Target, a DUF6362 domain-containing protein from Acetobacteraceae (possibly one domain of it): MTRSPALTTAILPNPAIRPPMTEGYEIDADYVVYRLEEAGATLMALPGTGWSTRLRTSSLEIVRTALEAYGWGEARIRPPVPSADKITRMDEAMGWIPLIPLDRYILRRVVGARSLVHPITDRHLFPWRRLGKALGADHKAIQRWHTQGIGIIVAALKAPV
Binder, the 91-residue starting minibinder: QDIEDLSAEEAPQTFVDMLRNFRDNLPSMTKEQAEKNASRIIDFFLRMFGLGLDALAGVLAEMFTREGARLFFEVMEIVNALDDADDDDDQ

Predicted complex (target, then binder):
């Protein structure tokens, strides 16, 4: 039986809380982490976020500046500009972080930070020990908080609409 | 809580100012001072995830101006180099 189109589009009252685009994968912790890291890499590759008419020309300068600062200079390979599909997937996955309740604030910080990944090298922008120093906690605690936050997201995504 | 006082409208410029001050004062900092300032910068940035996507979007928009993006990447390269740590504990 095919899923009703009305069920996929009309039943979601909050656009930030909608089922992920299915790709045949189970919705589990590994999938959520994969999508969040994909979103973080897409975000870091964007030519300009918060774009305005005045920033349109500056968007090209912003991309050049990021390339120069991050080691993406003229003699180096540039990150690909994300496709519209990648941007749509990014918007969906970034909307999952608010599924973590605001009173679980530390989990939001850790999950959000760990999603930021360099789009070429795949290295995390924030190593676990760096987050530990910044948050005043042992890095094993940071890893546990990450697991807890991901678990909350998974549970929310699997809940009936 | 102190996090509730941080406005989404003020956070992006405050973050850029912190990055600029770090870069400009780095040559006169000891390693200990640089570590302390780096931790404060990262803690401030992480607070924006707790405030929600609107605050994060504002910070990223400022970070992707010419100065903001360059500052952010420069600072993060320096910060990650300070303690020689990597993600080997992710195993």
């Amino acid at each position: 039986m095919t899923r009703s189109p009305a069920l996929t589009t009309a039943i979601l009252p909050n656009p930030a809380i909608r089922p992920p685009m299915t790709e045949g994968y189970e919705i589990d912790a590994d999938y959520v982490v994969y999508r969040l890291e994909e979103a973080g890499a897409t975000l870091m590759a964007l030519p300009g976020t918060g774009w305005s008419t005045r920033l349109r020309t500056s968007s090209l300068e912003i991309v050049r500046t990021a390339l120069e600062a991050y080691g993406w200079g003229e003699a180096r390979i540039r990150p690909p500009v994300p496709s519209a599909d990648k941007i749509t997937r990014m918007d969906e996955a970034m909307g999952w972080i608010p599924l973590i309740p605001l009173d679980r604030y530390i989990l939001r910080r850790v999950v959000g930070a760990r999603s930021l990944v360099h789009p070429i090298t795949d290295r995390h922008l924030f190593p676990w020990r760096r987050l530990g120093k910044a948050l005043g906690a042992d890095h094993k605690a940071i890893q546990r908080w990450h697991t807890q936050g991901i678990g909350i997201i998974v549970a929310a995504l699997k809940a009936p609409v | 809580q102190d996090i509730e006082d941080l406005s989404a409208e003020e956070a992006p410029q405050t973050f850029v100012d912190m990055l600029r001050n770090f870069r400009d004062n780095l040559p006169s900092m000891t390693k200990e001072q640089a570590e302390k300032n780096a931790s404060r910068i990262i803690d401030f940035f992480l607070r924006m995830f707790g405030l929600g996507l609107d605050a994060l979007a504002g910070v990223l928009a400022e970070m992707f101006t010419r100065e903001g993006a360059r500052l952010f990447f420069e600072v993060m390269e320096i910060v990650n180099a300070l303690d020689d740590a990597d993600d080997d504990d992710d195993q």

The site on the target is built mostly from helices, with some loop. It mixes greasy residues (Leu43, Met44, Ile97, Leu116, Leu125, Phe126, Pro127, Ala134) with a strongly basic group (Arg108, Arg109, Arg114, Arg129, Arg130, Lys133). A binder therefore meets both oily surface and positive charge. The binder has four helices joined by loops, plus a loose tail at the C-terminal end.

Every structure and outcome on this page comes from computation, and no experiment has checked any of them. The model doesn't settle on a reliable position for the starting design, so its contacts can't be read. Each variant is compared with the working design, meaning the best one so far.

## Variant 1: p.Phe45Ala/p.Asp90Leu

Flag on p.Phe45Ala/p.Asp90Leu: possible affinity loss, as predicted. Phe45 is on the binder's helix 2 and Asp90 is in its tail. One mutation strips away a large aromatic ring, and the other swaps a negative charge for a greasy side chain. Losing an acid may be costly against a basic target, but neither design has a dependable pose, so the two effects can't be separated. The starting design remains the working design.

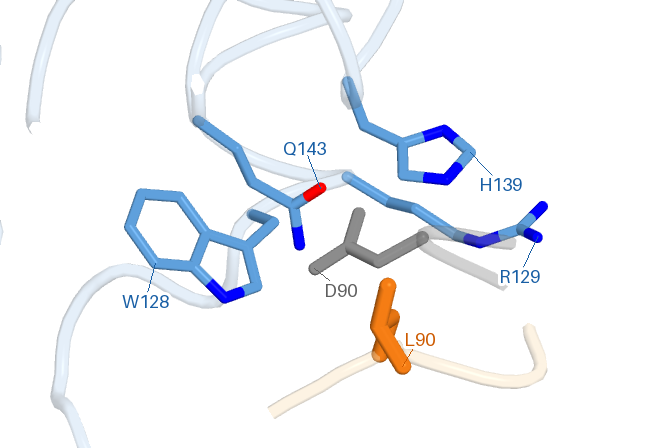
Close-up of p.Asp90Leu with the old binder laid onto the new pose, old side chain gray, new one orange, and target residues Trp128, Arg129, His139 and Gln143 in blue. In every panel, a dashed line is a polar contact in that particular model; only those that persist from model to model count as bonds in the text.

## Variant 2: p.Ile3Ala/p.Ile42Met/p.Arg47Met/p.Met76Glu

Introduce p.Ile3Ala/p.Ile42Met/p.Arg47Met/p.Met76Glu and what you get is a predicted decline in binding. Ile3 lies in the binder's N-terminal loop, Ile42 and Arg47 on helix 2, and Met76 on helix 4. The set trims one greasy residue, reshapes another, removes a positive charge and puts a negative one in place of methionine. With no trustworthy pose on either side, the contacts don't say which change matters. The working design is unchanged.

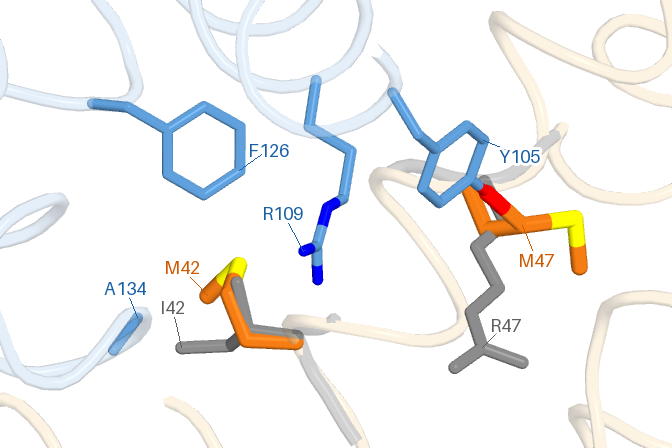
Close-up of p.Ile42Met and p.Arg47Met with the old binder laid onto the new pose, near target residues Tyr105, Arg109, Phe126 and Ala134.

## Variant 3: p.Leu46Lys

In the p.Leu46Lys variant, predicted recognition of the target is poorer. This is a single mutation on the binder's helix 2, so the effect belongs to position 46. A greasy leucine becomes a long, positively charged lysine. A likely reason is that a new positive charge suits neither the oily nor the basic parts of the target, though no reliable contacts are available to confirm it. The mutation is not kept.

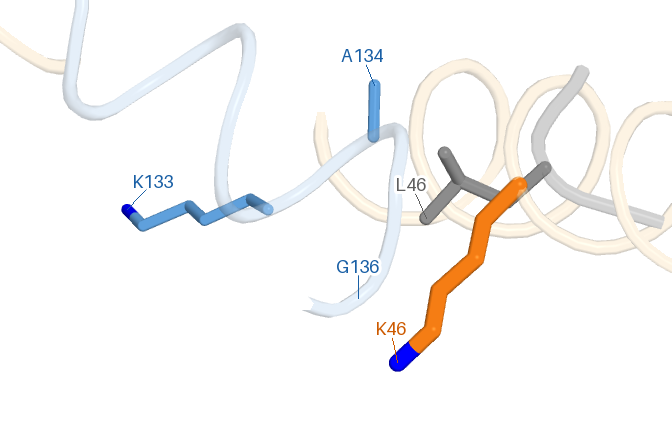
Close-up of p.Leu46Lys with the old binder laid onto the new pose, near target residues Lys133, Ala134 and Gly136.

## Variant 4: p.Phe45Tyr

Comment attached to p.Phe45Tyr: seems to hurt binding, by the model's estimate. Tyrosine keeps the aromatic ring of Phe45 and adds a polar hydroxyl group. The change is small and stands alone, so position 45 looks sensitive. Perhaps the added polarity is unwelcome there, but the pose is still too uncertain to show it. The working design stays as it was.

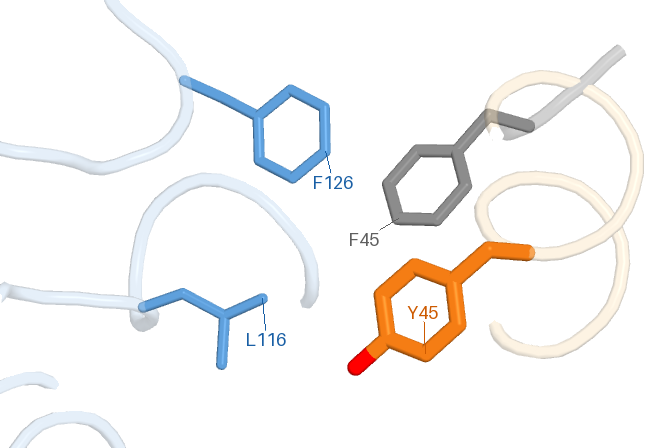
Close-up of p.Phe45Tyr, near target residues Leu116 and Phe126.

## Variant 5: p.Ile42Phe/p.Gly50Arg/p.Ala69Arg/p.Glu77Gln

The p.Ile42Phe/p.Gly50Arg/p.Ala69Arg/p.Glu77Gln variant's affinity for the target is estimated to be lower than that of the working design. Positions 42 and 50 are on the binder's helix 2, and 69 and 77 are on helix 4. Besides enlarging Ile42, the set adds two arginines and removes one negative charge. That shift towards positive charge may count against it on a basic target. No single mutation can be blamed, and none is carried forward.

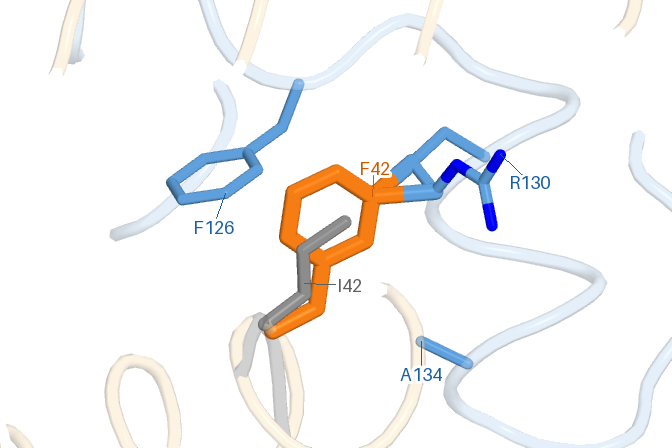
Close-up of p.Ile42Phe with the old binder laid onto the new pose, near target residues Phe126, Arg130 and Ala134.

## Variant 6: p.Met76Gln

Flag on p.Met76Gln: possible affinity loss, according to the model. Met76 is on the binder's helix 4. Glutamine is of similar length but polar, so the mutation mainly tests greasiness. The result suggests that position 76 prefers a greasy side chain, although the contacts can't yet be read. Methionine stays in the working design.

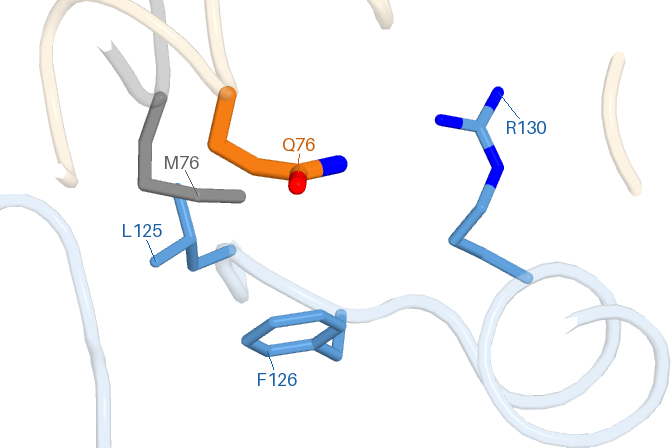
Close-up of p.Met76Gln with the old binder laid onto the new pose, near target residues Leu125, Phe126 and Arg130.

## Variant 7: p.Asp43Pro/p.Asp83Asn

Introduce p.Asp43Pro/p.Asp83Asn and what you get is, on prediction, a decline in binding. Asp43 is on the binder's helix 2, and Asp83 is in the loop just after helix 4. Asparagine is almost the same size as aspartate but carries no charge, and proline removes a second acid. The loss of negative charge may weaken the attraction to a basic target. The pair doesn't show which position matters more, and the working design doesn't change.

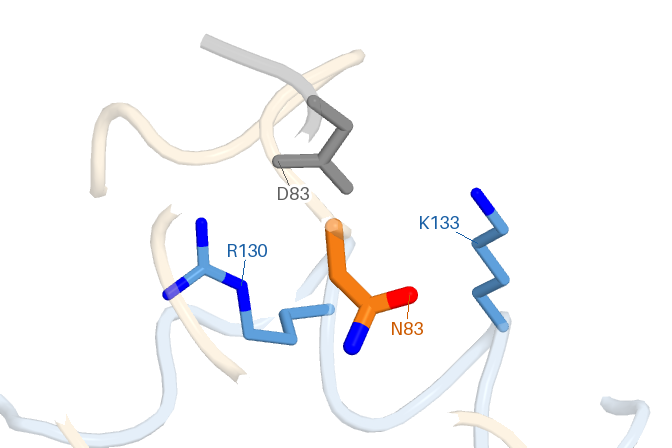
Close-up of p.Asp83Asn with the old binder laid onto the new pose, near target residues Arg130 and Lys133.

## Variant 8: p.Asp43Glu/p.Gly52Pro

In the p.Asp43Glu/p.Gly52Pro variant, predicted recognition of the target is better. Contacts now become readable. Glu43, on the binder's helix 2, rests against the target's Ala134, and its backbone hydrogen-bonds to Arg109. Pro52, in the loop between helices 2 and 3, has no lasting contact with the target. Glutamate keeps the acid of Asp43 on a slightly longer side chain, which may help it reach, but the share due to Pro52 is unknown. Both mutations enter the working design.

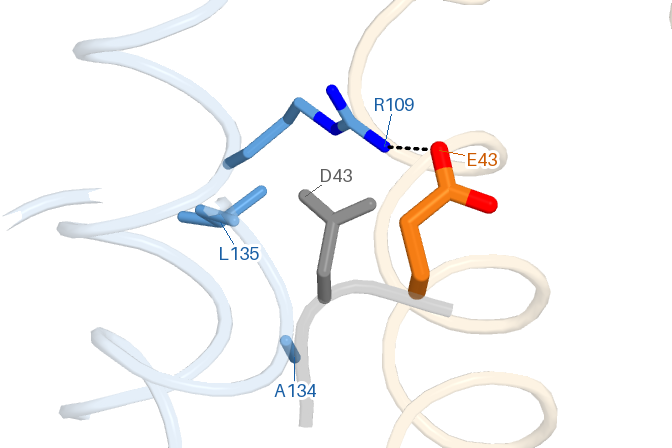
Close-up of p.Asp43Glu, near target residues Arg109, Ala134 and Leu135.

## Variant 9: p.Leu26Phe

Comment attached to p.Leu26Phe: seems not to matter for binding, as modelled. In the working design, Leu26 on the binder's helix 1 lies against the target's Val63. The bulkier phenylalanine has no lasting contact, and the whole pose moves. Losing that touch costs little overall, which suggests that it contributes little. Leu26 is retained.

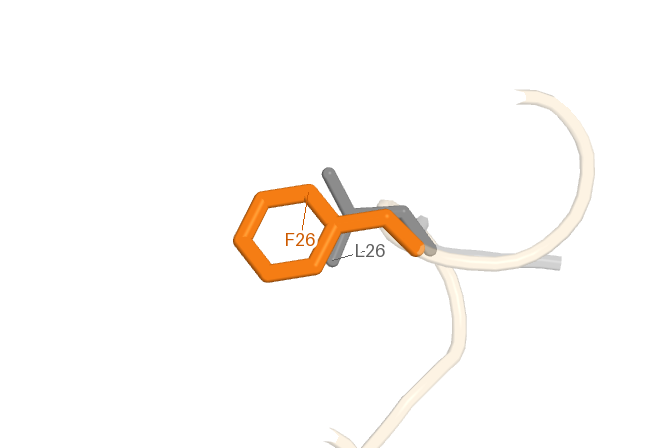
Close-up of p.Leu26Phe with the old binder laid onto the new pose and no target residue near enough to be drawn.

## Variant 10: p.Arg66Pro

The p.Arg66Pro variant's affinity for the target is estimated to be close to that of the working design. Arg66 starts the binder's helix 4. It shares a backbone-to-backbone hydrogen bond with the target's Gly48, but its positive charge sits near the target's Arg78. Pro66 gives up the hydrogen bond and nestles against Gly48 instead. Relief from the like charges may offset the lost bond. The working design keeps Arg66.

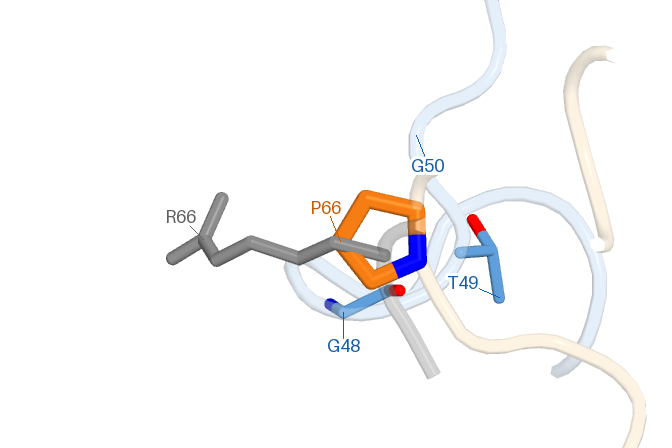
Close-up of p.Arg66Pro, near target residues Gly48, Thr49 and Gly50.

## Variant 11: p.Asp83Gln

Flag on p.Asp83Gln: possible affinity loss, on the computed ranking. In the working design, the binder's Asp83 forms salt bridges with the target's Arg130 and Lys133. Glutamine is polar but uncharged, so it can't replace them, and the model no longer finds a dependable pose. The missing charge is the likely reason, in line with the loss seen when p.Asp83Asn came with another mutation. Asp83 stays.

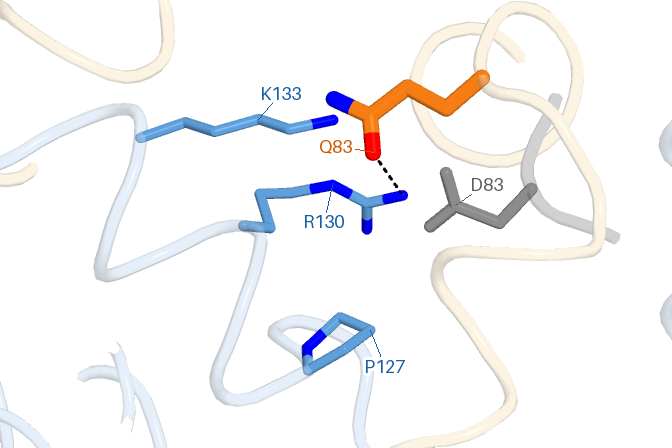
Close-up of p.Asp83Gln, near target residues Pro127, Arg130 and Lys133.

## Variant 12: p.Gly50Asp/p.Arg66Pro/p.Ala69Gly/p.Arg70Ala

Introduce p.Gly50Asp/p.Arg66Pro/p.Ala69Gly/p.Arg70Ala and what you get is a large predicted improvement in binding. On the binder's helix 2, Gly50 only grazes the target's Leu102, Tyr105 and Arg108. Asp50 forms a salt bridge with Arg109, while its backbone hydrogen-bonds to Arg108. On helix 4, Pro66 sits against Gly48, and the smaller Gly69 and Ala70 give up closer contacts with Thr49 and Ser52. The pose shifts, and Leu60 of the binder meets Leu43 of the target.

The new acid beside arginines is a plausible contributor. Since p.Arg66Pro alone changes little, the gain probably needs the other mutations, but their shares are unresolved. All four join the working design.

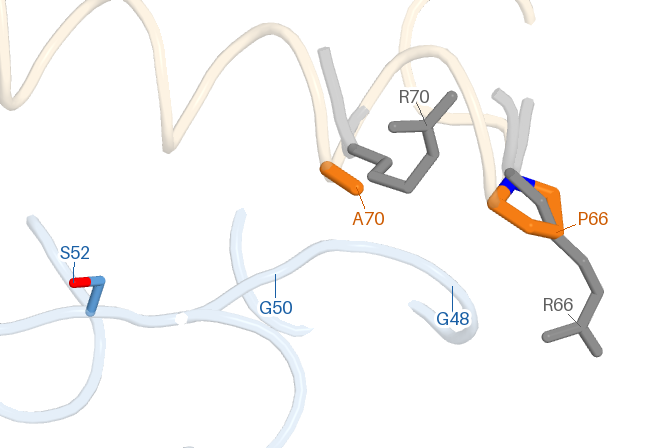
Close-up of p.Arg66Pro and p.Arg70Ala, near target residues Gly48, Gly50 and Ser52.

## Variant 13: p.Arg47Tyr/p.Val79Glu

In the p.Arg47Tyr/p.Val79Glu variant, predicted recognition of the target is far poorer. On the binder's helix 2, Arg47 has only light contact with the target's Arg109, and Tyr47 presses closer. On helix 4, Val79 lies against Arg130 and hydrogen-bonds to it through its backbone. Glu79 instead forms salt bridges with Arg130 and Lys133.

The pose also moves. Glu35 loses its salt bridge with Arg130, and Ile42 loses its contacts with Arg130 and Ala134, while Leu46 and Met76 gain greasy ones. The new salt bridges apparently don't make up for the disruption. Neither mutation is kept.

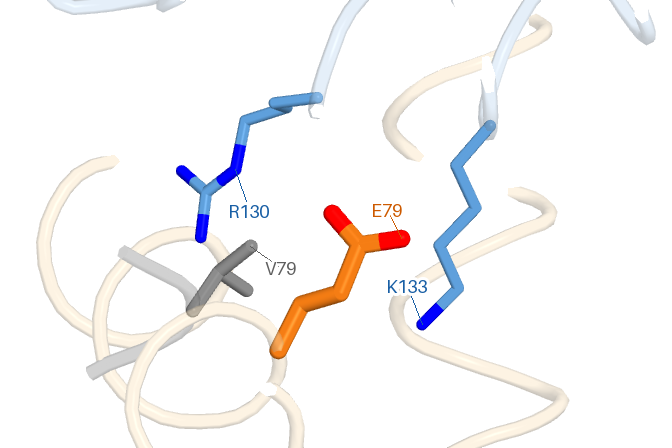
Close-up of p.Val79Glu, near target residues Arg130 and Lys133.

## Variant 14: p.Asp87Gly

Comment attached to p.Asp87Gly: seems to help binding, in the model's view. Asp87, in the binder's tail, leans on the target's Pro127, and Gly87 has no lasting contact. As the pose shifts, Asp90 takes over against Pro127 and hydrogen-bonds to the backbone of Trp128 through both its side chain and its own backbone. Hydrogen bonds from the backbones of Asp50 and Leu51 to Arg108 disappear. The smaller glycine may leave Asp90 room to settle. The mutation joins the working design.

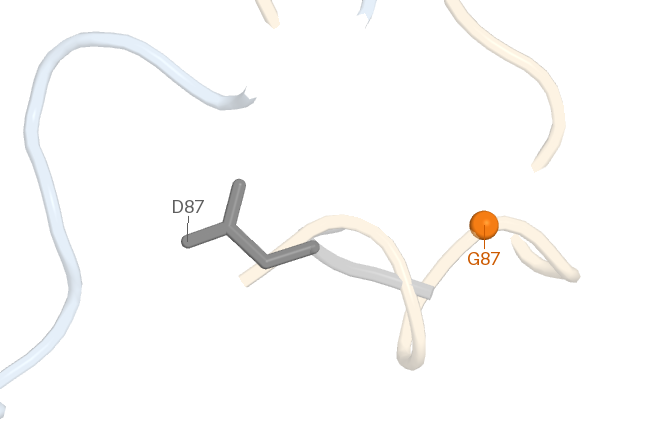
Close-up of p.Asp87Gly with the old binder laid onto the new pose and no target residue near enough to be drawn.

## Variant 15: p.Gln1Asn/p.Phe45Ile

The p.Gln1Asn/p.Phe45Ile variant's affinity for the target is estimated to be lower than that of the working design. Position 1 has no lasting contact before or after. Phe45 touches the target's Leu116 and Phe126, whereas Ile45 reaches only Phe126. Elsewhere, Asn80 loses its hydrogen bond to the backbone of Leu125, and Asp90 loses its salt bridge with Arg129. Ala57 gains contact with Met94. The smaller, non-aromatic isoleucine probably fills the spot less well. Phe45 remains.

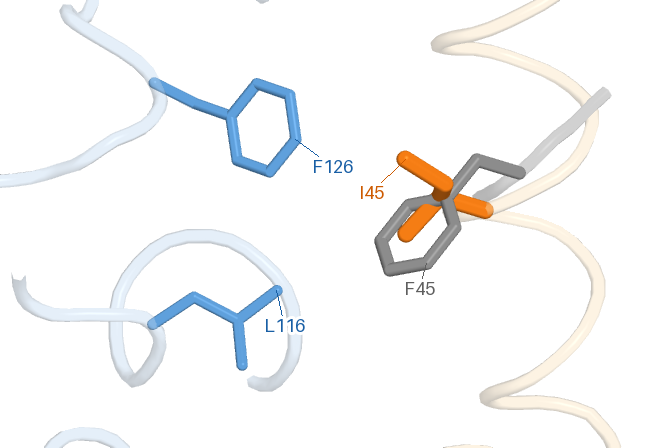
Close-up of p.Phe45Ile, near target residues Leu116 and Phe126.

## Variant 16: p.Gln1Pro/p.Phe64Tyr

Flag on p.Gln1Pro/p.Phe64Tyr: possible affinity loss, by prediction. Position 1 again has no lasting contact. In the loop before the binder's helix 4, both Phe64 and Tyr64 lie against the target's Met44. The pose shifts, and Phe73 loses its contact with His118. These contacts don't clearly explain the result. The working design is kept.

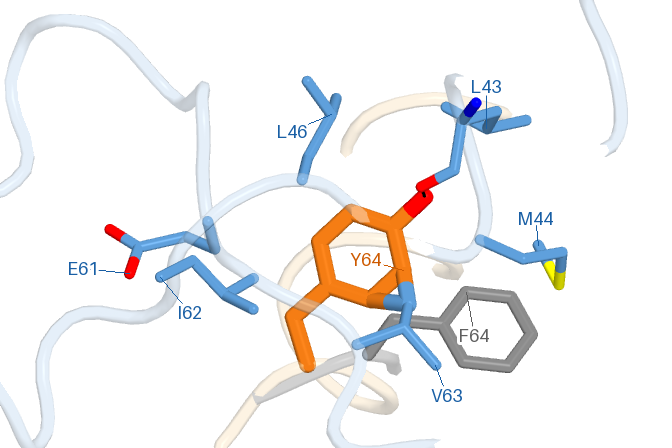
Close-up of p.Phe64Tyr, near target residues Leu43, Met44, Leu46, Glu61, Ile62 and Val63.

## Variant 17: p.Lys36Ala/p.Phe73Leu

Introduce p.Lys36Ala/p.Phe73Leu and what you get is a predicted improvement in binding. Position 36, on the binder's helix 2, has no lasting contact with either residue. On helix 4, Phe73 touches the target's Met44, His118 and Leu125, and Leu73 keeps all but His118. Phe49 gains contact with Ile97, and the backbones of Asp50 and Leu51 again hydrogen-bond to Arg108. The smaller leucine may allow this closer fit, but the pair can't be split. Both mutations are carried forward.

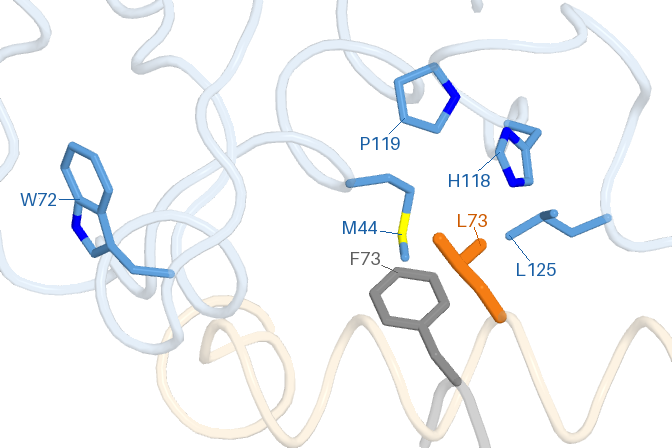
Close-up of p.Phe73Leu, near target residues Met44, Trp72, His118, Pro119 and Leu125.

## Variant 18: p.Ile42Phe/p.Pro66Leu

In the p.Ile42Phe/p.Pro66Leu variant, predicted recognition of the target is poorer. Ile42 touches the target's Phe126, Arg130 and Ala134, and Phe42 loses Ala134. Leu66 only skims Gly48, where Pro66 sits snugly. The pose shifts, Glu35 loses its salt bridges with Arg130 and Lys133, and the backbone of Val79 loses its hydrogen bond to Arg130. New greasy contacts from Leu26 and Leu56 don't seem to compensate. Neither mutation is kept.

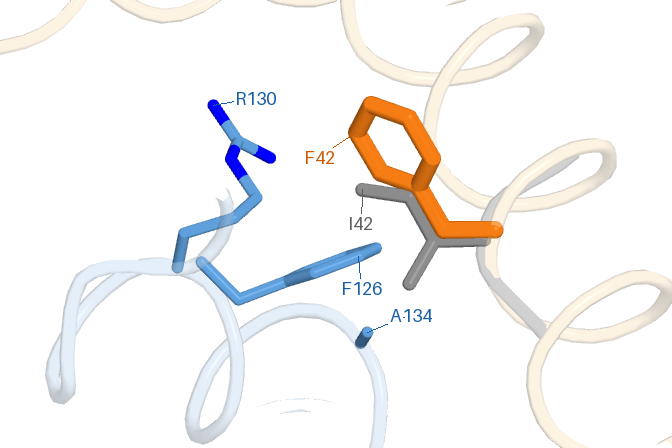
Close-up of p.Ile42Phe with the old binder laid onto the new pose, near target residues Phe126, Arg130 and Ala134.

## Overall best

The best design is the one from variant 17, predicted to be far better than the start and with a confidently modelled interface.

Final binder: QDIEDLSAEEAPQTFVDMLRNFRDNLPSMTKEQAEANASRIIEFFLRMFDLPLDALAGVLAEMFTPEGGALFLEVMEIVNALDDADGDDDQ

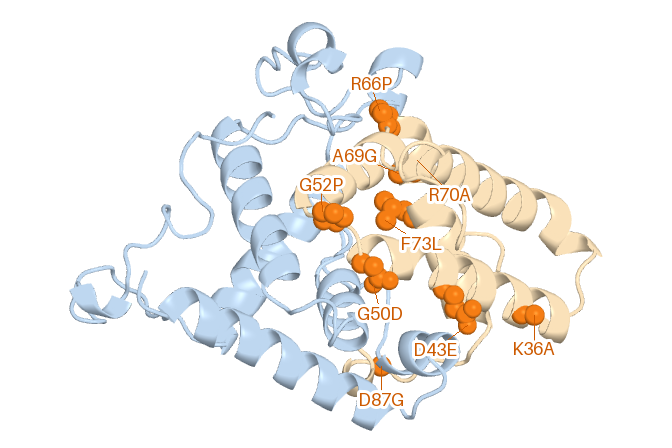
The whole final complex, with the target pale blue, the binder pale orange, and side chains that differ from the start shown as orange spheres.

## What this target wants from a binder

The predictions favor a greasy core flanked by acids. On the binder's helix 2, Ile42, Phe45, Leu46 and Phe49 cover oily patches and the flanks of arginines. On helix 4, Leu73 and Met76 do similar work, meeting Leu125 and Phe126. The clearest evidence comes from single mutations: a polar group at 45, a positive charge at 46 and an uncharged polar side chain at 76 are each predicted to weaken binding. Position 42 seems to prefer isoleucine, though methionine and phenylalanine were tried there only alongside other mutations.

Acids suit the basic patches. Glu35 and Asp83 pair with Arg130 and Lys133, Asp50 with Arg109, and Asp89 and Asp90 with Arg129. Asp83 has the best support, since neutral replacements do worse both alone and in a pair. Asp50 arrives with a large gain, but in company.

Charge alone isn't enough, because Glu79 makes salt bridges in a pair that ranks far worse. Position 79 may be better left to valine. Proline at 66 is tolerated alone and part of a successful set, while position 47 stays unresolved. Overall, the predictions favor keeping the greasy core intact, placing acids where they reach arginine or lysine, and avoiding extra positive charge against this surface.